Side-chain changes in a minibinder against a DUF1905 domain protein

The target was a DUF1905 domain-containing protein from Caulobacteraceae, with the sequence: MRYDFEAEIWRSSGASGWFFATLPIEVAEGLRALHGPRAGFGSLRVRAHLAGVNWDTSVFPDARSGSFLLPLKAQVRERTGVTAGDRAAIRIDLAI

The starting design was a helical minibinder of 90 residues: SKDLEAELFKRLKKYFSEDEAKFYNNLGRMLYMFLGRKITKKDVREYANAMAKGQGGGKKEREEFLEKMLLVAELANEAVEEVKKRRGLR

Computed backbone of the complex, before any changes:
């Protein structure tokens, strides 16, 4: 199952140097409706794509937004040049 | 719940800035909601490791996050017990 969306990249105030994109709520609703047992702590394993870079990661539930957070590891940010405040086109693929 | 959110936030503000407390409130509540039980130190180590892995940080950053999450979990457990007490739950 594939989801294409845009999201703003933001930097966490609570964990220094951590960056996230919050998935749009309609994507989160799709994830909850179509994807069964979650890997540890309600997370979902995904393959992410941003600006020509693919990587394997997990999206984590976010009570504040009611959505999921996509972590953006340093290697991805370095290869793509994205930073906090940027709006990016993102794809997420889930193994069923 | 709104009750757990408020109670945990009150406790977190003793240790964190308002913005940090909001961030950790979110993580602590999601961790409790997933587990449906008292949060253990083992739970925290597993959760903190999973979250830190997605960021690619070094050992120092992971250890600092773990220390903070151990405190957050303790406060979340206390907040849950207070909310249960107010609602007459066991």
């Amino acid at each position: 199952m594939r989801y294409d969306f845009e999201a703003e990249i933001w930097r966490s105030s609570g964990a220094s140097g951590w960056f996230f994109a919050t998935l749009p709520i309609e994507v989160a609703e799709g994830l909850r409706a179509l994807h069964g047992p979650r890997a540890g702590f309600g997370s979902l394993r995904v393959r992410a794509h941003l600006a020509g870079v693919n990587w394997d990661t997990s999206v984590f539930p976010d009570a504040r937004s009611g959505s999921f957070l996509l972590p953006l590891k340093a290697q991805v940010r370095e290869r793509t040049g994205v930073t906090a405040g940027d709006r990016a086109a993102i794809r997420i693929d889930l193994a069923i | 719940s709104k009750d757990l959110e408020a109670e945990l936030f009150k406790r977190l503000k003793k240790y964190f800035s308002e913005d940090e407390a909001k961030f950790y409130n979110n993580l602590g509540r999601m961790l409790y909601m997933f587990l449906g039980r008292k949060i253990t130190k083992k739970d925290v180590r597993e959760y903190a490791n999973a979250m830190a892995k997605g960021q690619g940080g070094g050992k120092k950053e992971r250890e600092e996050f773990l220390e903070k999450m151990l405190l957050v979990a303790e406060l979340a457990n206390e907040a849950v017990e207070e909310v249960k007490k107010r609602r007459g739950l066991r």

All structures and binding outcomes described here were predicted by computation, and none was measured.

The site on the target combined a hydrophobic strand surface, including F20, F60 and P61, with the loops around it. One loop ran through S12, S13, G14 and A15 to W18, another presented F41, and a third carried D62, A63 and R64. In the starting complex, the binder's second helix laid F23 against target F20 and the first loop, N26 and M30 near target D62, and L31, F34 and L35 against target F41. Its third helix brought Y47 to target F41 and set M51 among target W18, F20 and F60. Each candidate was made from the best design so far, called the reference, and compared with it.

The first candidate carried F65M, in the binder's fourth helix. After this change, the binder was predicted to hold the target more loosely than the starting design did. The phenylalanine had rested against target W18. No reliable placement was obtained for the methionine variant, so the loss of a favorable contact between aromatic rings was only a tentative explanation. F65 was retained.

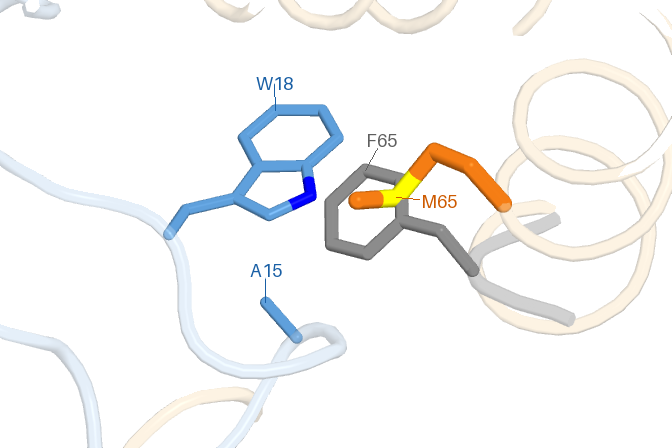
F65M near target A15 and W18, with the old side chain in gray, the new one in orange and target residues in blue. Dashes in these pictures mark polar contacts in a single prediction; the text counts only contacts that most of the models share.

The G54A candidate, altered in the third helix, was predicted to bind far more strongly than the reference. Glycine had only grazed target T57, P71, L72 and K73, whereas the alanine methyl group settled against target F60 and P71. It probably filled a small hydrophobic gap, and alanine also favors a helix more than glycine does. The gain came despite the loss of a backbone hydrogen bond between binder Q55 and target A74. This candidate became the reference.

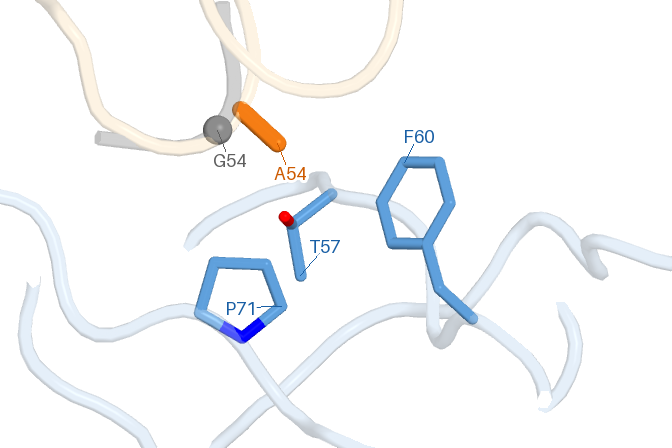
G54A with target T57, F60 and P71.

E20F and L35V were made together in the second helix, and their computed consequence for complex formation was a loss. Both new side chains made closer contact than the old ones, F20 with target S13 and G14, and V35 with target F41. Elsewhere, however, binder Y24 lost its hydrogen bond to the backbone of target A15, and binder F65 lost contact with the same residue. Disturbance at that loop may have outweighed the new packing, although neither change could be blamed alone. Both were discarded.

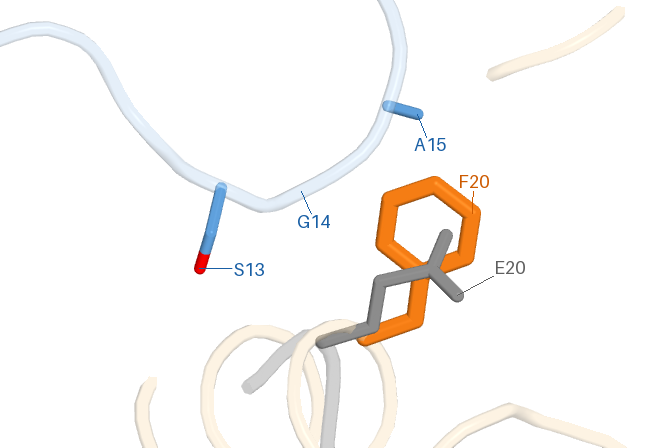
E20F beside target S13, G14 and A15.

When Y47F was put into the third helix, predicted affinity fell sharply. The change removed only a hydroxyl group, and either ring lay against target F41. Binder F34 lost contact with target P61 while binder E46 gained contact with target F41, but these shifts did not explain so large an effect. Tyrosine was kept.

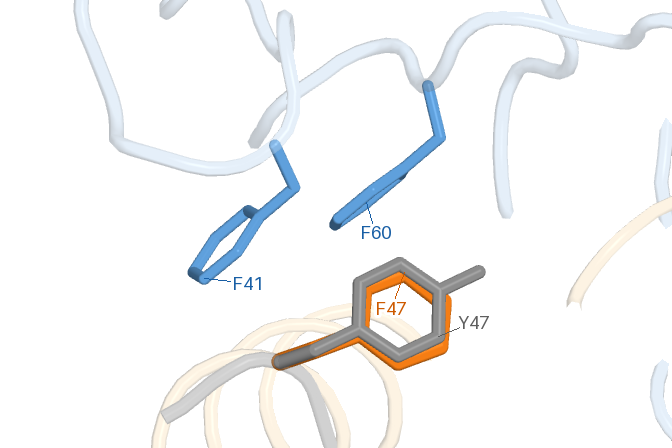
Y47F with target F41 and F60.

With F34N, in the second helix, modelled binding stayed about where it was. The phenylalanine had covered target F41, G42 and P61. Asparagine still met F41 and P61 and added a hydrogen bond to target R38, which suggested that a smaller polar residue could make up for the ring here. The reference was unchanged.

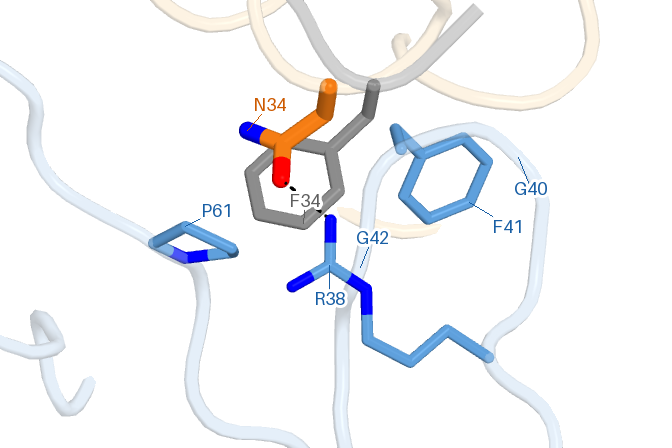
F34N among target R38, G40, F41, G42 and P61.

After M30S, also in the second helix, the binder was predicted to hold the target far more tightly than the reference did. Methionine had leaned on target P61 and A63, whereas serine formed a hydrogen bond to the A63 backbone. Binder N26 gave up its own bond to that backbone, and binder R29 came into contact with A63. A short polar side chain apparently suited the exposed backbone of this loop better than a long, flexible, nonpolar one. M30S joined G54A in the reference.

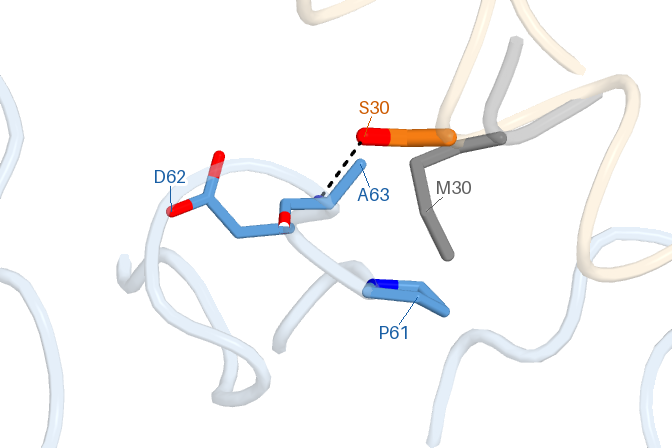
M30S beside target P61, D62 and A63.

The candidate combining F23W in the second helix with F65M in the fourth was predicted to bind less strongly than the reference. Tryptophan reached the same target residues as F23 had, namely W10, S12, G14 and F20, while methionine kept contact with target W18 but not A15. Binder Y24 also lost its contact with target G14 and its hydrogen bond to A15. Since F65M had already been unfavorable alone, the result could not be assigned to the tryptophan. Neither change was kept.

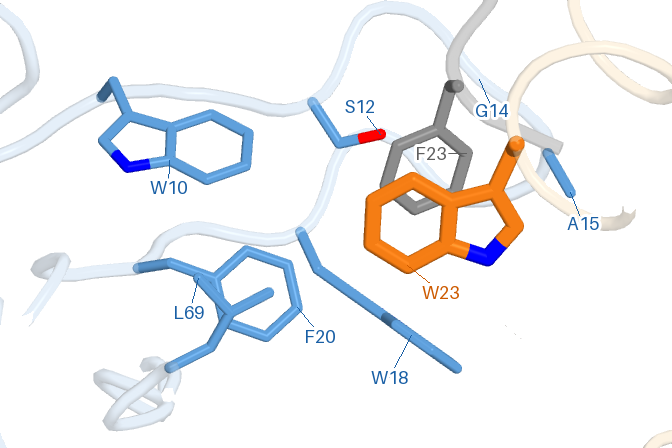
F23W with nearby target residues, including W10, S12, G14 and F20.

For M51F, in the third helix, the computed effect on complex formation was a loss. Both side chains sat among target W18, F20 and F60. With the ring in place, binder Y47 no longer reached target F60, nor binder F34 target P61, although new contacts formed elsewhere. A flexible methionine probably fitted this aromatic cluster more easily than a rigid ring, and M51 stayed.

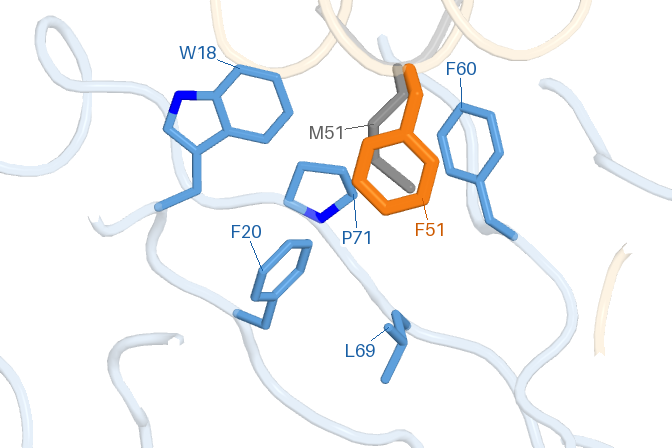
M51F among target W18, F20, F60, L69 and P71.

When F34S in the second helix and G57A in the loop after the third were introduced together, predicted affinity rose. The phenylalanine had spread across target P37, G40, F41, G42 and P61. Serine kept only the contact with F41, but also made a hydrogen bond to its backbone. Alanine brushed target W18, where glycine had made no lasting contact. The new hydrogen bond, a stiffer binder loop or both could have been responsible, and both changes were carried forward.

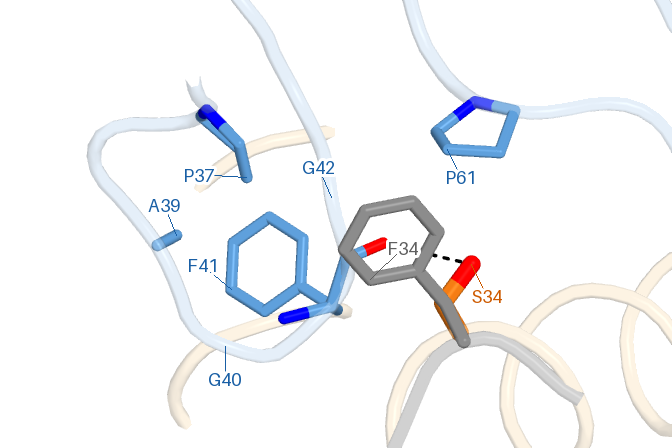
F34S with target P37, A39, G40, F41, G42 and P61.

With N26I, in the second helix, computed binding remained about level. Asparagine had formed hydrogen bonds to target D62 and the backbone of R64, and isoleucine replaced them with packing against R64. Interface hydrogen bonds must compete with water, so their net value here may have been no greater than that of a nonpolar contact. The reference kept N26.

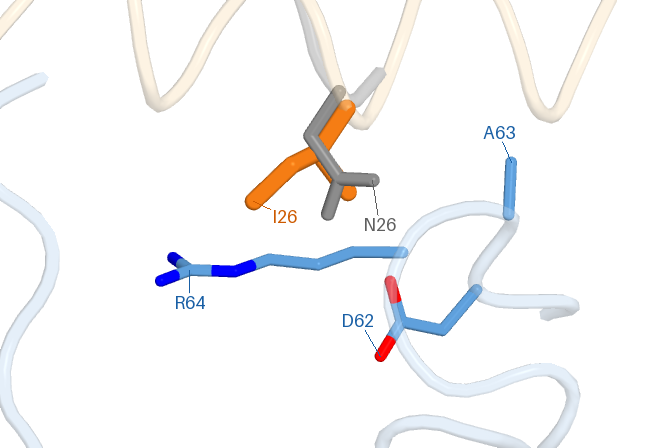
N26I beside target D62, A63 and R64.

After E20D in the second helix and E61D in the fourth, the binder was expected to hold the target about as tightly as the reference did. D20 turned a glancing contact into hydrogen bonds with target S13 and the backbone of G14. D61 still bonded to target S16, but lost the hydrogen bond and packing that the longer glutamate had made with target W18. The two effects may have cancelled, or both may have been small. The pair was not adopted.

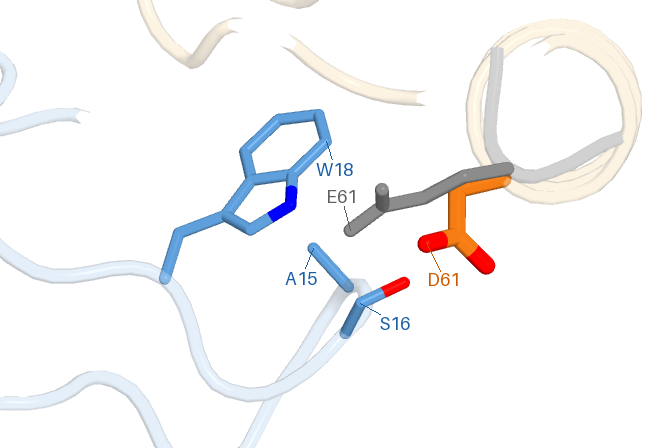
E61D near target A15, S16 and W18.

The S30N candidate was predicted to bind less strongly than the reference. Asparagine preserved the hydrogen bond from the second helix to the backbone of target A63, added one to the backbone of P61 and touched D62, so the contacts alone did not account for the loss. Since methionine had also fared worse than serine, a reasonable inference was that this position favored a small side chain. S30 remained.

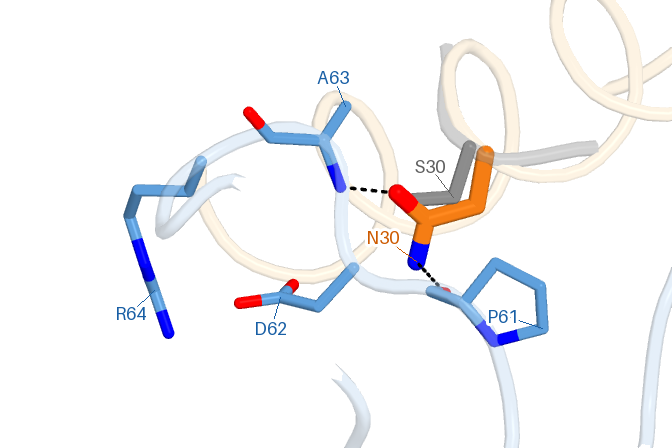
S30N with target P61, D62, A63 and R64.

A57V, in the loop between the third and fourth helices, made no appreciable difference to predicted complex formation. Valine pressed against target W18, which alanine had only skimmed, but binder A52 lost its contact with that ring. One nonpolar contact seemed to have been traded for another, and A57 was retained.

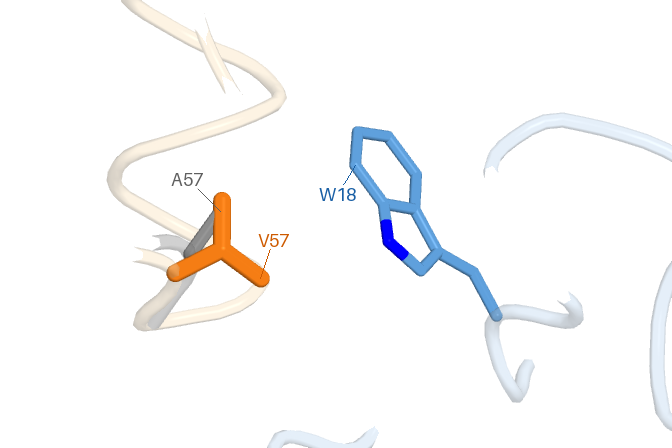
A57V beside target W18.

When Y47I and F65Y were put into the third and fourth helices, modelled affinity fell. Each replacement kept its predecessor's partners, target F41 for position 47 and target A15 and W18 for position 65. Among the shifts elsewhere, binder F23 parted from target F20, binder L31 from target F41, and binder A52 from target W18. The altered shapes may have changed how the helices sat on the site, but their separate effects were unknown. Both changes were set aside.

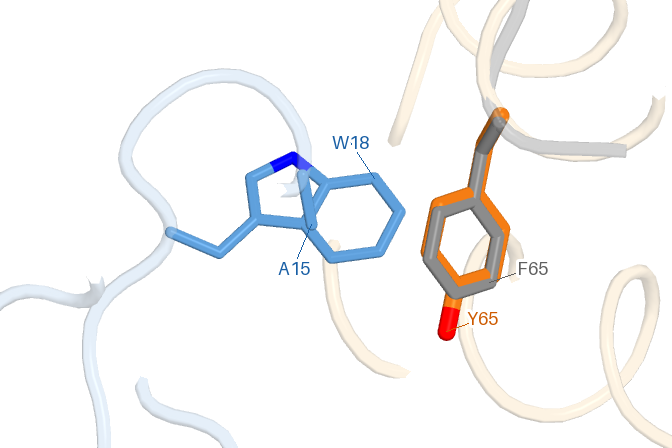
F65Y with target A15 and W18.

With E46D, in the third helix, predicted binding was essentially unmoved. Aspartate lay against target F41, which glutamate had scarcely reached, while binder A52 lost contact with target W18. A carboxylate was unlikely to gain much from lying closer to a nonpolar ring. The reference kept E46.

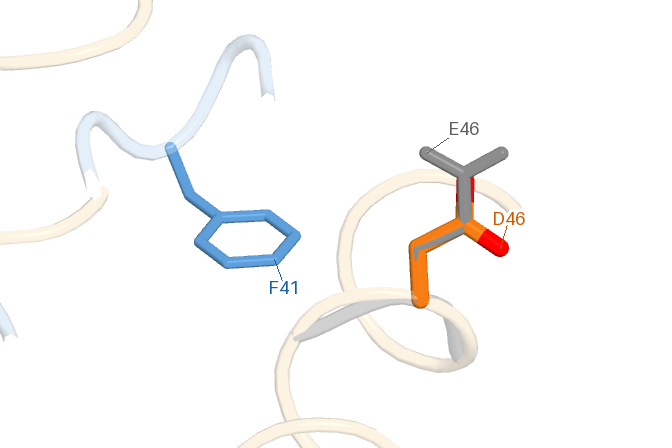
E46D beside target F41.

After G58P, in the loop before the fourth helix, the binder was predicted to hold the target about as tightly as the reference did. Neither residue made a persistent contact with the target. Nearby, binder A57 took the place of A52 against target W18, and binder E61 lost its hydrogen bond to target S16. The loop appeared to tolerate the more rigid proline without profiting from it, and glycine stayed.

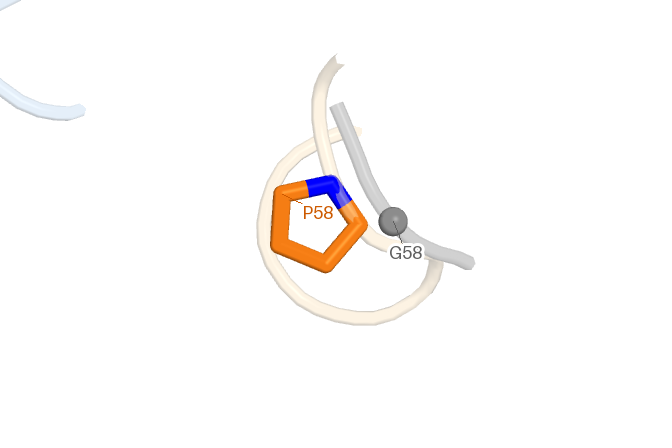
G58P in the binder, with no target residue close enough to be drawn.

The F65L candidate was computed to bind less strongly than the reference. Leucine still reached target W18 from the fourth helix, but no longer touched A15. Binder A52 also left W18, and binder Q55 lost its hydrogen bond to the backbone of target F19. Together with F65M, this suggested that hydrophobic character was not enough here and that the broad, flat phenyl ring mattered. F65 was kept.

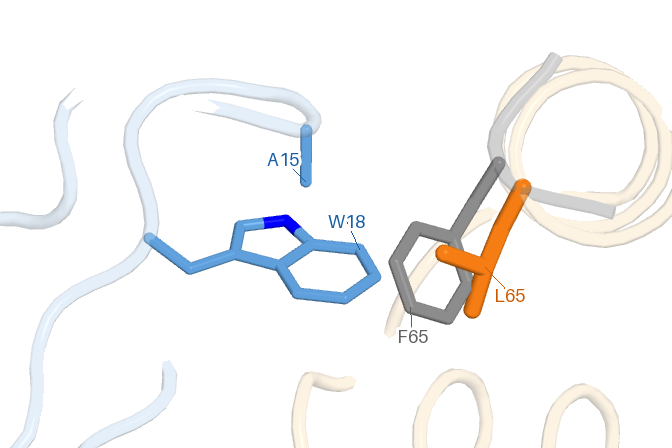
F65L near target A15 and W18.

For A54Q, in the third helix, the predicted consequence for complex formation was negligible. Glutamine maintained the contacts with target F60 and P71 and extended to target T57, where it made a hydrogen bond. There was evidently room for a longer side chain, but the cost of ordering it may have offset the new bond. Alanine remained in the reference.

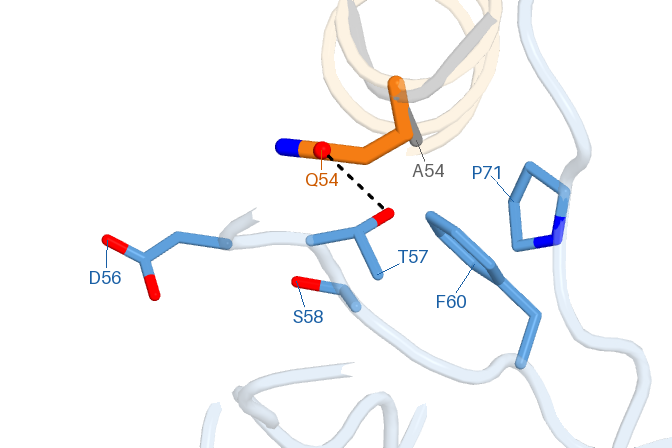
A54Q with target D56, T57, S58, F60 and P71.

When L31W was put into the second helix, predicted affinity fell steeply. Tryptophan met target F41, as leucine had. Although some contacts formed elsewhere, binder R29, A50 and A52 lost theirs with target A63, F41 and W18, respectively. Losses on both the second and third helices suggested that the bulky indole had disturbed their seating. The change was rejected.

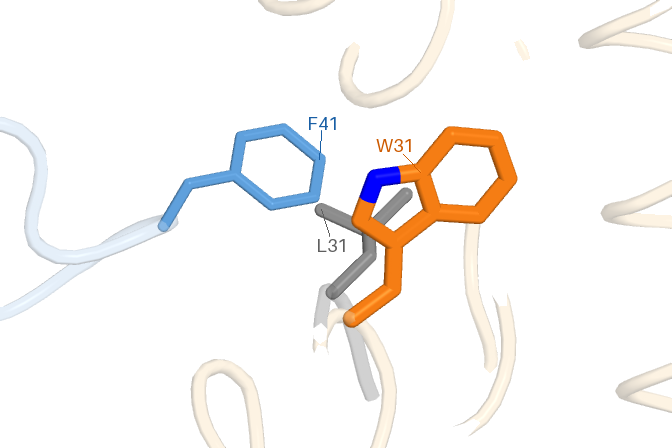
L31W beside target F41.

The best design overall carried M30S, F34S, G54A and G57A. It was predicted to bind far more strongly than the starting design, and its interface was modelled with confidence.

Its sequence was: SKDLEAELFKRLKKYFSEDEAKFYNNLGRSLYMSLGRKITKKDVREYANAMAKAQGAGKKEREEFLEKMLLVAELANEAVEEVKKRRGLR

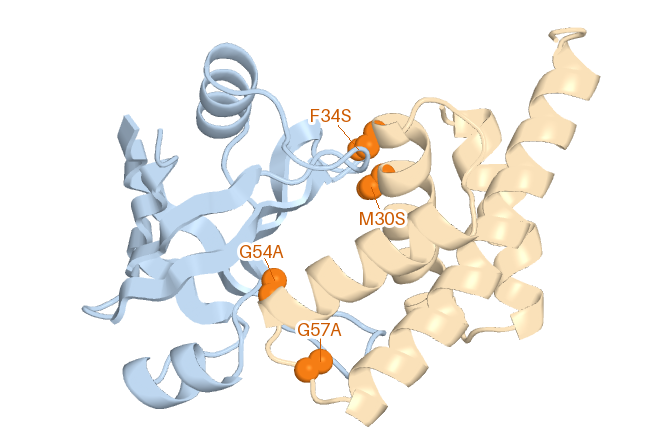
The whole final complex, with the target in pale blue, the binder in pale orange and the side chains that differ from the start as orange spheres.

Taken together, the predictions favored a binder that met the target's aromatic residues with closely fitted side chains: leucine at 31 and tyrosine at 47 against target F41, methionine at 51 among target W18, F20 and F60, and phenylalanine at 65 against target A15 and W18. Binder F23 and Y24 held the loop around target G14, and binder Q55 and E61 added hydrogen bonds around target W18, although none of these was varied alone. Position 54 needed a side chain to reach target F60 and P71, and alanine was sufficient.

Where the target's loops offered backbone groups, the predictions favored small polar residues, clearly so for serine at binder position 30 and, in company with alanine at 57, for serine at 34. Binder positions 26, 46 and 58 tolerated the replacements tried. The changes to avoid were added bulk at 30, 31 or 51, glycine at 54, removal of the tyrosine hydroxyl at 47, and an aliphatic residue at 65. Extra contacts at a changed position did not by themselves improve predicted binding, and each had to be weighed against what happened across the rest of the interface.